# An antibody Fv against a cyanovirin-N domain protein from Zymoseptoria tritici

The surface that this Fv covered on the cyanovirin-N domain-containing protein of Zymoseptoria tritici was largely helical, with charged side chains set among tyrosines and aliphatic residues. All structures and binding outcomes described here were computed, and none was measured.

Target sequence: MAPIFTYAVAALAFAQSAYAVVYAARCKFGNPLVQNNRITRAVCDLTNEHTTKDGSWHYVEVDNECKYLAGDNPRDQPGWAVFVKYCTYYKGVPDA

Starting design: VH: QVQLQESGPGLVKPSETLSLTCAVSGYSISGTATWGWIRQPPGKGLEWIGSIYALQSTKYNPSLKSRVTISVDTSKNQFSLKLSSVTAADTAVYYCAGFDLVIGGNFNWGQGTLVTVSS VL: QSVLTQPPSVSAAPGQKVTISCSGSSSNSGDDYFSWYQQLPGTAPKKLIYDDNKRASGIPDRFSGSKSGTSATLGITGLQTGDEADYYCGTEYSGTKAVFGGGTKLEIK

A model of the two together, with the target as the first chain:
């Protein structure tokens, strides 16, 4: 699936950020750690609700993935901190 | 065993605020569940009112959104519903419910409480 | 527009089997976990099925649930006169919302 928002951020970052990369975040549980789809969707929706960046967070049901846009480091996107907050509230391990 | 129990006034005057509380026993409200309210007007189907996630994030039925507030009191292990500016159309049996996002939705609803909106 | 569609009624004889359908729209149902509720006359709804196909505590295995795409199905075998009730499907609090179907009246004839 091609990234929908690959080009969203270019103007604000002196063209250095002309390309945005699509990443997937997940909330994992158990031993071994595996993604819990219900929680990952809930945390994804909560993250989207609490962020206003163009890298909007959205859950893609066909892939069971919480997709978002970031630069070269998936964890530098401001929404990552929000994802971490809610995932850990539910006793999960955040991963991106 | 988890039990949920609604409480509050059974009669509310039009234009006033309907206020209900759900007491949760056998389960910590600060656990991994979401909490919500459902209503059923006499002789009609079930209508979701709203839910609260992570003790603070709320989602409301769009048809009610401007009039609904759901909140949690962790010290009392309770959550509540306020529905403002009520009319006769808000007469219904009100149920509280919980759903554990980690282990699944195997909770019984509360038994329900009838709230009549009448002058 | 209703998000979840159920037939208004179904009927069957004692001992038979019945299925009750719950059809969702593309906007909200393919990604939700389905539940099923039984409401006997004059009583609160009782959860039968959660997470699409898991029986609630104390529910006999003649009740079953399944999901295919955006649709869910409640199956009841070995029908008993005590099964005469209204049956609702609902989506669980799976991230964004909970919605209910309009209900199906099961008549045992």

Residues are numbered sequentially along each chain, with no antibody numbering scheme. Binder residues are labelled heavy or light. Each round modified the running best, initially the starting design, and was compared with it.

## Round 1: heavy L55R + heavy D100S + light G95R + light T96S

Heavy L55, in CDR-H2, lay against target Y89, while the other positions, in the CDR3 loops, made no stable contact. The variant showed greatly reduced predicted binding. It could not be placed reliably on the target. Trading leucine for a charged side chain may have spoiled the tyrosine contact, but no substitution was tested alone.

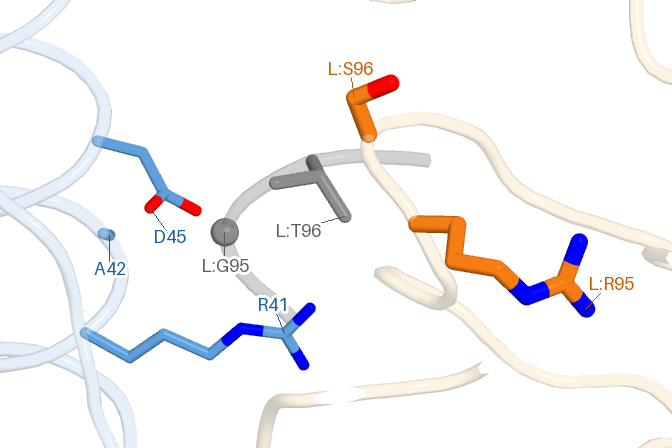
Light G95R + T96S near target R41, A42 and D45, overlaid on the earlier pose, with old side chains gray, new ones orange and target residues blue. Dashes in these pictures mark polar contacts in a single prediction; the description keeps to bonds found in a majority of the models.

## Round 2: heavy T32G + heavy L101V + light A56P + light G95N

Heavy T32, in CDR-H1, touched target Y90, and heavy L101, in CDR-H3, rested on target R38, I39 and Y90. Neither light position engaged the target consistently. With these substitutions, the binder was predicted to grip less well. Its pose was uncertain, though shortening both heavy side chains plausibly removed packing around target Y90.

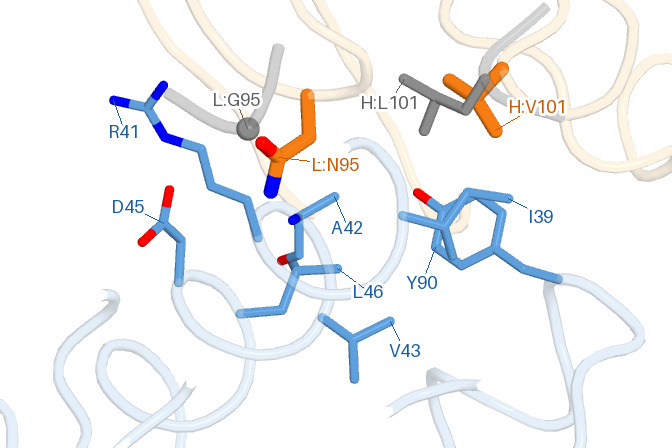
Heavy L101V + light G95N, with target I39, R41, A42, D45, L46 and Y90.

## Round 3: heavy A54W + heavy K59N + light G95H + light T96H

In CDR-H2, heavy A54 sat against target Y86 and Y89 and made a backbone hydrogen bond to Y90, while heavy K59 formed a salt bridge with target E49. The light positions had no lasting contact. This binder was expected to bind less avidly than the running best. No dependable pose emerged. Crowding by tryptophan or loss of the lysine's charge could have contributed.

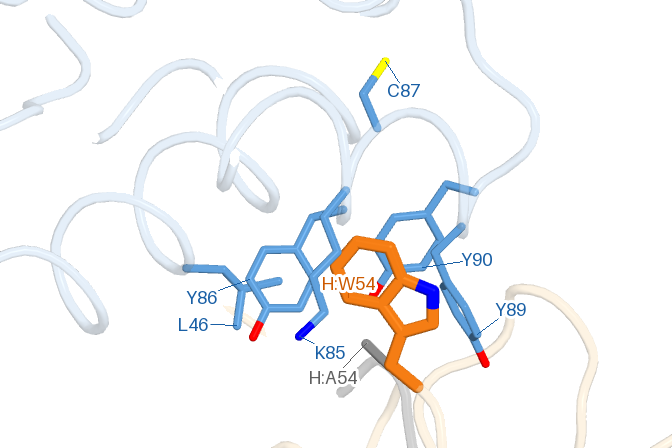
Heavy A54W overlaid on the earlier pose, among target L46, Y86, Y89 and Y90.

## Round 4: light D32E

Light D32, in CDR-L1, had no regular partner on the target. Predicted binding after the substitution was weaker. The complex was not modelled with confidence, and the contacts did not explain why a slightly longer acid mattered.

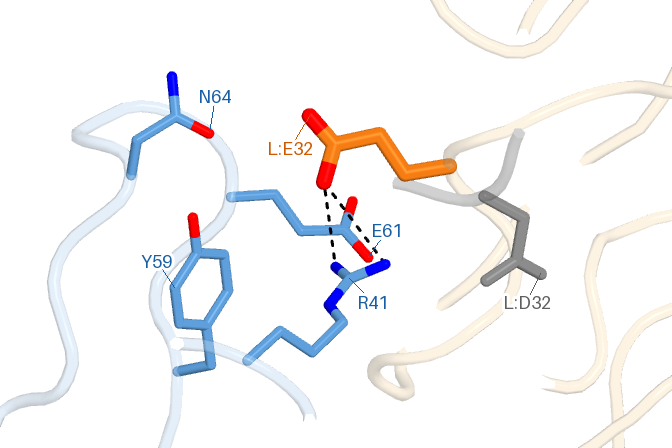
Light D32E with target R41, Y59, E61 and N64.

## Round 5: heavy S57V + heavy L101I + light S94N + light A98V

Heavy S57, in CDR-H2, only grazed target L46 and H50, and heavy L101 lay on target R38, I39 and Y90. In CDR-L3, light S94 brushed target R41 and light A98 had no steady contact. As a result of these substitutions, predicted affinity increased greatly, and all were carried forward in the new running best.

Heavy V57 now packed against target L46 and H50, heavy I101 kept the leucine's partners, and light N94 hydrogen-bonded to target Y90. Light V98 remained unengaged. Elsewhere, heavy T32 reached target K91 and light E92 gained a salt bridge with target R38, while heavy Q56 lost its hydrogen bond to target Y86. Valine's nonpolar surface and asparagine's longer polar reach probably helped, but their contributions could not be separated.

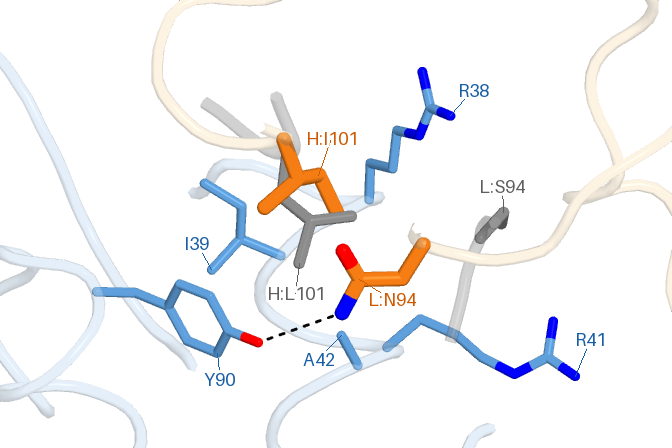
Heavy L101I + light S94N, with target R38, I39, R41, A42 and Y90.

## Round 6: heavy G31W + heavy T32V + heavy V57Q + heavy K59N

Heavy G31 made a backbone hydrogen bond to target Y89, and heavy T32 touched target Y90 and K91. Heavy V57 covered target L46 and H50, and heavy K59 paired with target E49. The set was evaluated for its effect on binding, and the computed call was strongly unfavorable. Without a reliable pose, added bulk in CDR-H1 and lost packing or charge in CDR-H2 all remained possible causes.

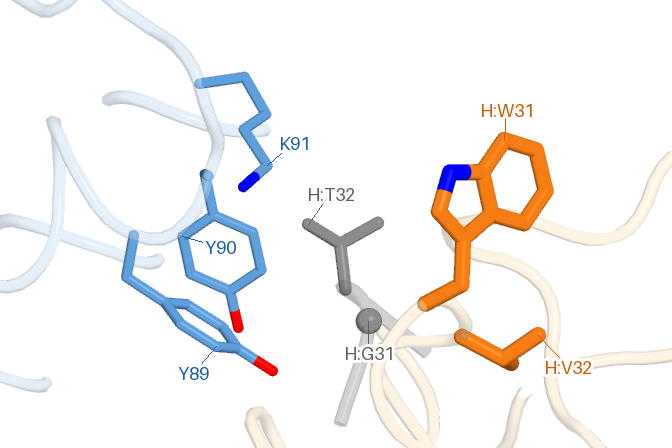
Heavy G31W + T32V overlaid on the earlier pose, beside target Y89, Y90 and K91.

## Round 7: heavy S30I + heavy G31A + heavy I101Y + light N94S

Heavy S30 skimmed target Y89, to which the backbone of heavy G31 was bonded. Heavy I101 lay on target R38, I39 and Y90, and light N94 hydrogen-bonded to that same tyrosine. The variant showed sharply reduced binding in the prediction. Its placement was unresolved. The new ring may have been too bulky, or the serine too short to reach target Y90.

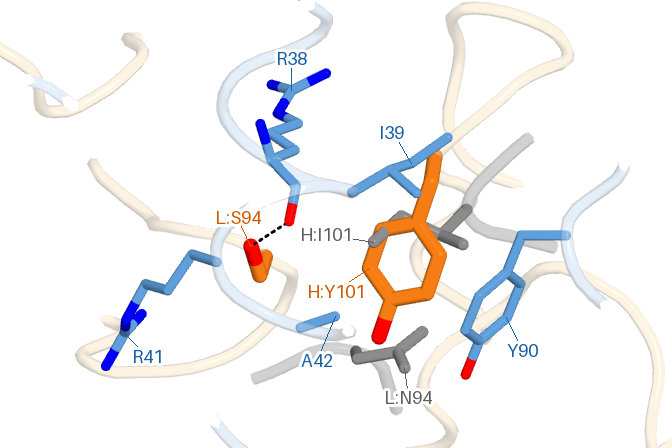
Heavy I101Y + light N94S, with target R38, I39, R41, A42 and Y90.

## Round 8: heavy G31A + heavy Y53F + light Y33W + light Y93L

Heavy G31 bonded to target Y89, heavy Y53 touched target L46, and light Y33 leaned on target R38. Light Y93, in CDR-L3, packed against target R41 and D45 and hydrogen-bonded to the latter. With these substitutions, the modelled grip was much worse. No trustworthy pose was found. Every replacement of heavy G31 had now accompanied a large predicted loss, though always alongside other changes.

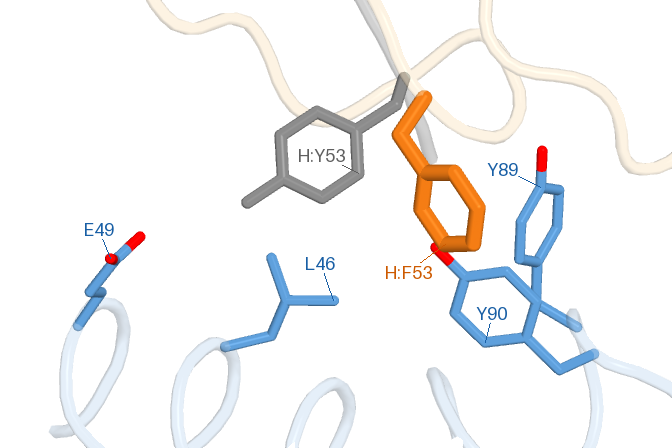
Heavy Y53F overlaid on the earlier pose, near target L46, E49, Y89 and Y90.

## Round 9: light Y93T

Light Y93 offered target R41 and D45 both a packing surface and, for D45, a hydrogen bond. The binder with threonine here was expected to bind far less avidly than the running best. Threonine scarcely reached either residue, suggesting that a hydroxyl on a short side chain was not enough. Heavy L55 took over the contact with target Y86 from heavy A54, and light N94 met target A42.

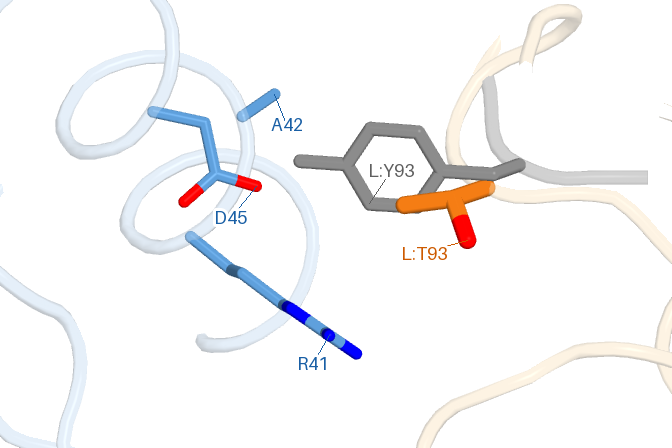
Light Y93T with target R41, A42 and D45.

## Round 10: light Y93K

Lysine replaced the same tyrosine against target R41 and D45. Computed binding after the substitution was much weaker. The lysine did form a salt bridge with target D45, but the packing on R41 disappeared. Heavy L55 also left target Y89, while light D31 met target E61. The charge pair apparently could not replace the ring, and the nearby arginine may have disfavored another cation.

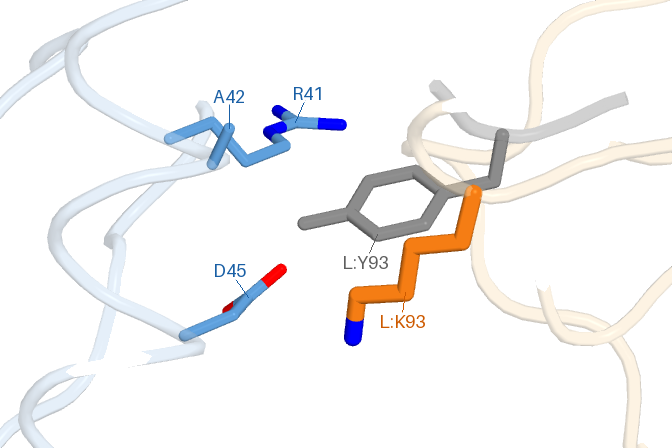
Light Y93K with target R41, A42 and D45.

## Round 11: light N94Y

Light N94 held a hydrogen bond to target Y90. As a result of the substitution, predicted affinity fell steeply. The pose became uncertain, so the cause was unclear, but a large ring may not have fitted where the compact amide had.

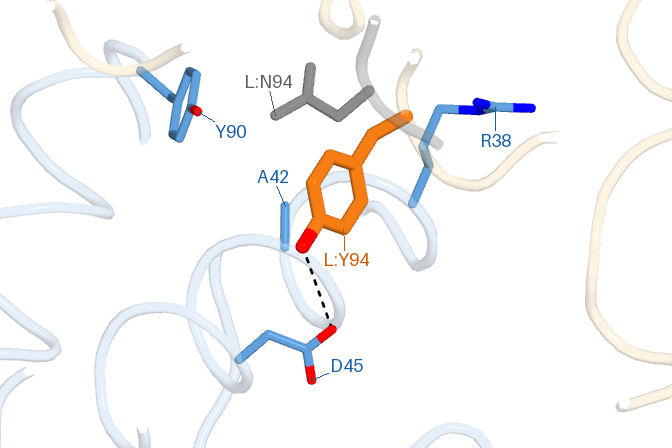
Light N94Y with target R38, A42, D45 and Y90.

## Round 12: light Y93L

This substitution from round 8 was tested alone, removing the tyrosine that engaged target R41 and D45. The computed call on binding was strongly unfavorable. Leucine kept no stable contact. The heavy chain also shifted: heavy Q56 bonded to target K85, heavy V57 met target Y86, heavy K59 packed against target E49, and heavy L55 lost target Y89. Together with threonine and lysine, this suggested that the site needed tyrosine's combination of reach, flat surface and hydrogen bonding.

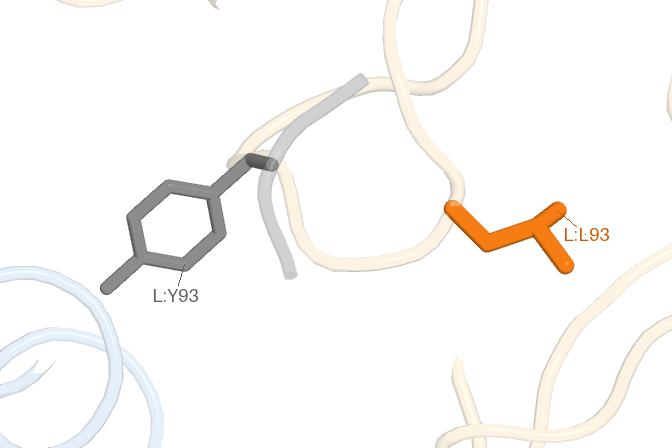
Light Y93L, with the old binder overlaid on the new pose and no target residue close enough to draw.

## Round 13: heavy A33G + heavy Y53F + light D31S + light D51E

Heavy A33 grazed target Y89, and heavy Y53 touched target L46. Light D31 packed against target R41 and formed a salt bridge with it, while light D51, in CDR-L2, paired with target R38. The variant showed greatly reduced predicted binding. It had no convincing pose. Removing one acid and lengthening another may have disturbed the pairing with both arginines, although the heavy substitutions could also have mattered.

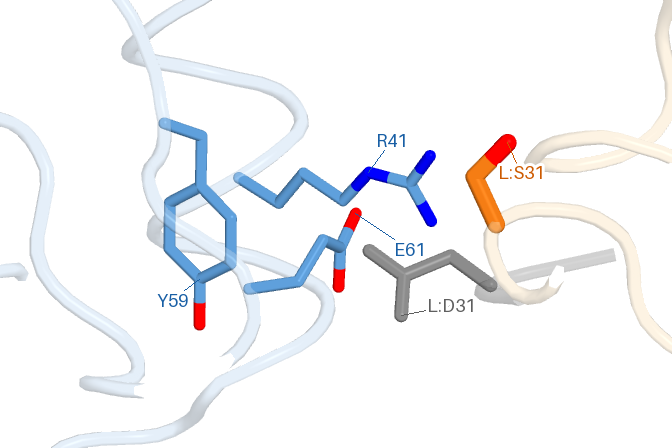
Light D31S with target R41, Y59 and E61.

## Round 14: light N94F

Phenylalanine replaced the asparagine that hydrogen-bonded to target Y90. With this substitution, the binder was predicted to grip less well. The ring packed against target I39, A42 and Y90, but the hydrogen bond was gone and heavy I101 lost touch with target Y90. Heavy S30 gained a backbone hydrogen bond to target Y89, and light D31 met target E61. As tyrosine had also fared poorly, a ring here probably competed with heavy I101 for space.

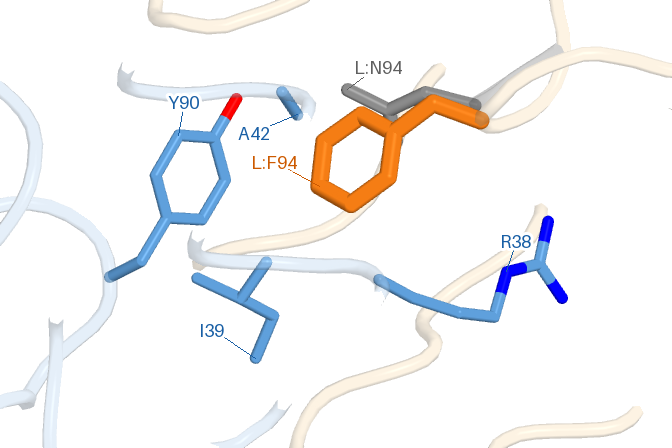
Light N94F with target R38, I39, A42 and Y90.

## Round 15: heavy Q56G

Heavy Q56, in CDR-H2, had been without a steady partner since round 5. The binder with glycine here was expected to bind more avidly than the running best, and it took that place. Glycine made no stable contact either, so the contacts did not explain the gain. Its backbone freedom may have eased the loop between heavy L55 and V57.

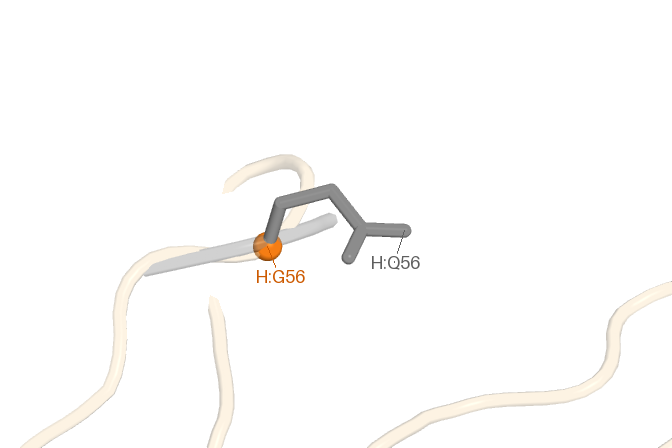
Heavy Q56G, with no target residue close enough to draw.

## Round 16: heavy I101D

Heavy I101 lay across target R38, I39 and Y90. Predicted binding after the substitution was far weaker. Aspartate still touched target R38 and added a salt bridge with it, but lost I39 and Y90. The site probably needed nonpolar cover more than another acid, since light D51 and E92 already paired with that arginine.

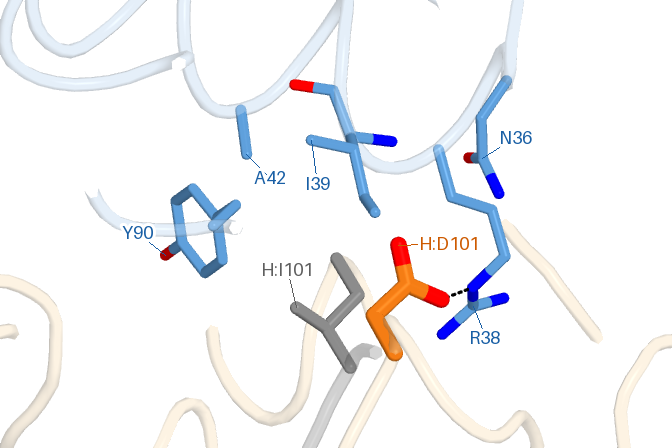
Heavy I101D with target N36, R38, I39, A42 and Y90.

## The final design and what the target favored

The best design overall came from round 15 and carried heavy S57V + heavy L101I + light S94N + light A98V + heavy Q56G. It was predicted to bind far better than the start, with a confidently modelled interface.

Final design: VH: QVQLQESGPGLVKPSETLSLTCAVSGYSISGTATWGWIRQPPGKGLEWIGSIYALGVTKYNPSLKSRVTISVDTSKNQFSLKLSSVTAADTAVYYCAGFDIVIGGNFNWGQGTLVTVSS VL: QSVLTQPPSVSAAPGQKVTISCSGSSSNSGDDYFSWYQQLPGTAPKKLIYDDNKRASGIPDRFSGSKSGTSATLGITGLQTGDEADYYCGTEYNGTKVVFGGGTKLEIK

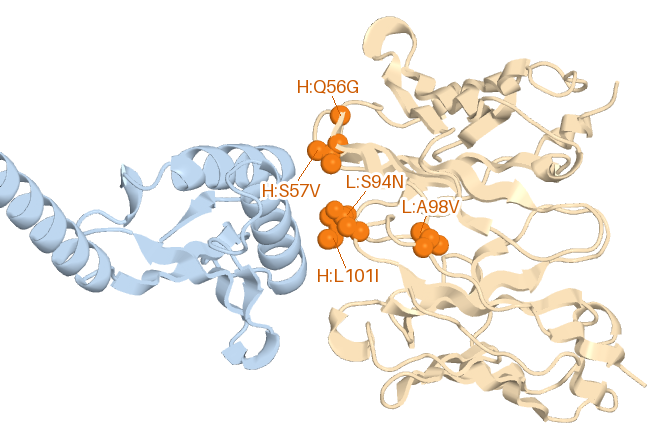
The final complex, with the target pale blue, the binder pale orange and side chains that differ from the start as orange spheres.

The predictions favored tyrosine at light 93 against target R41 and D45, a compact amide at light 94 bonding to target Y90, and a branched nonpolar side chain at heavy 101 over target R38, I39 and Y90. Single substitutions supported these preferences, as they did glycine at heavy 56 and aspartate at light 32, neither of which made steady contact.

Other preferences rested on the modelled contacts and grouped substitutions. Heavy Y53, A54, L55 and V57 supplied mostly nonpolar cover for target L46, H50, K85, Y86 and Y89, while the small heavy G31 and T32 fitted against target Y89, Y90 and K91. Light D51 and E92 matched the charge of target R38, and heavy K59 that of target E49. Light D31 made a backbone hydrogen bond to target R41 but sat near the like charge of target E61, a possible liability.

The predictions argued against rings at light 94, against threonine, lysine or leucine at light 93, and against giving up packing for a salt bridge, a trade that lowered computed binding at both light 93 and heavy 101.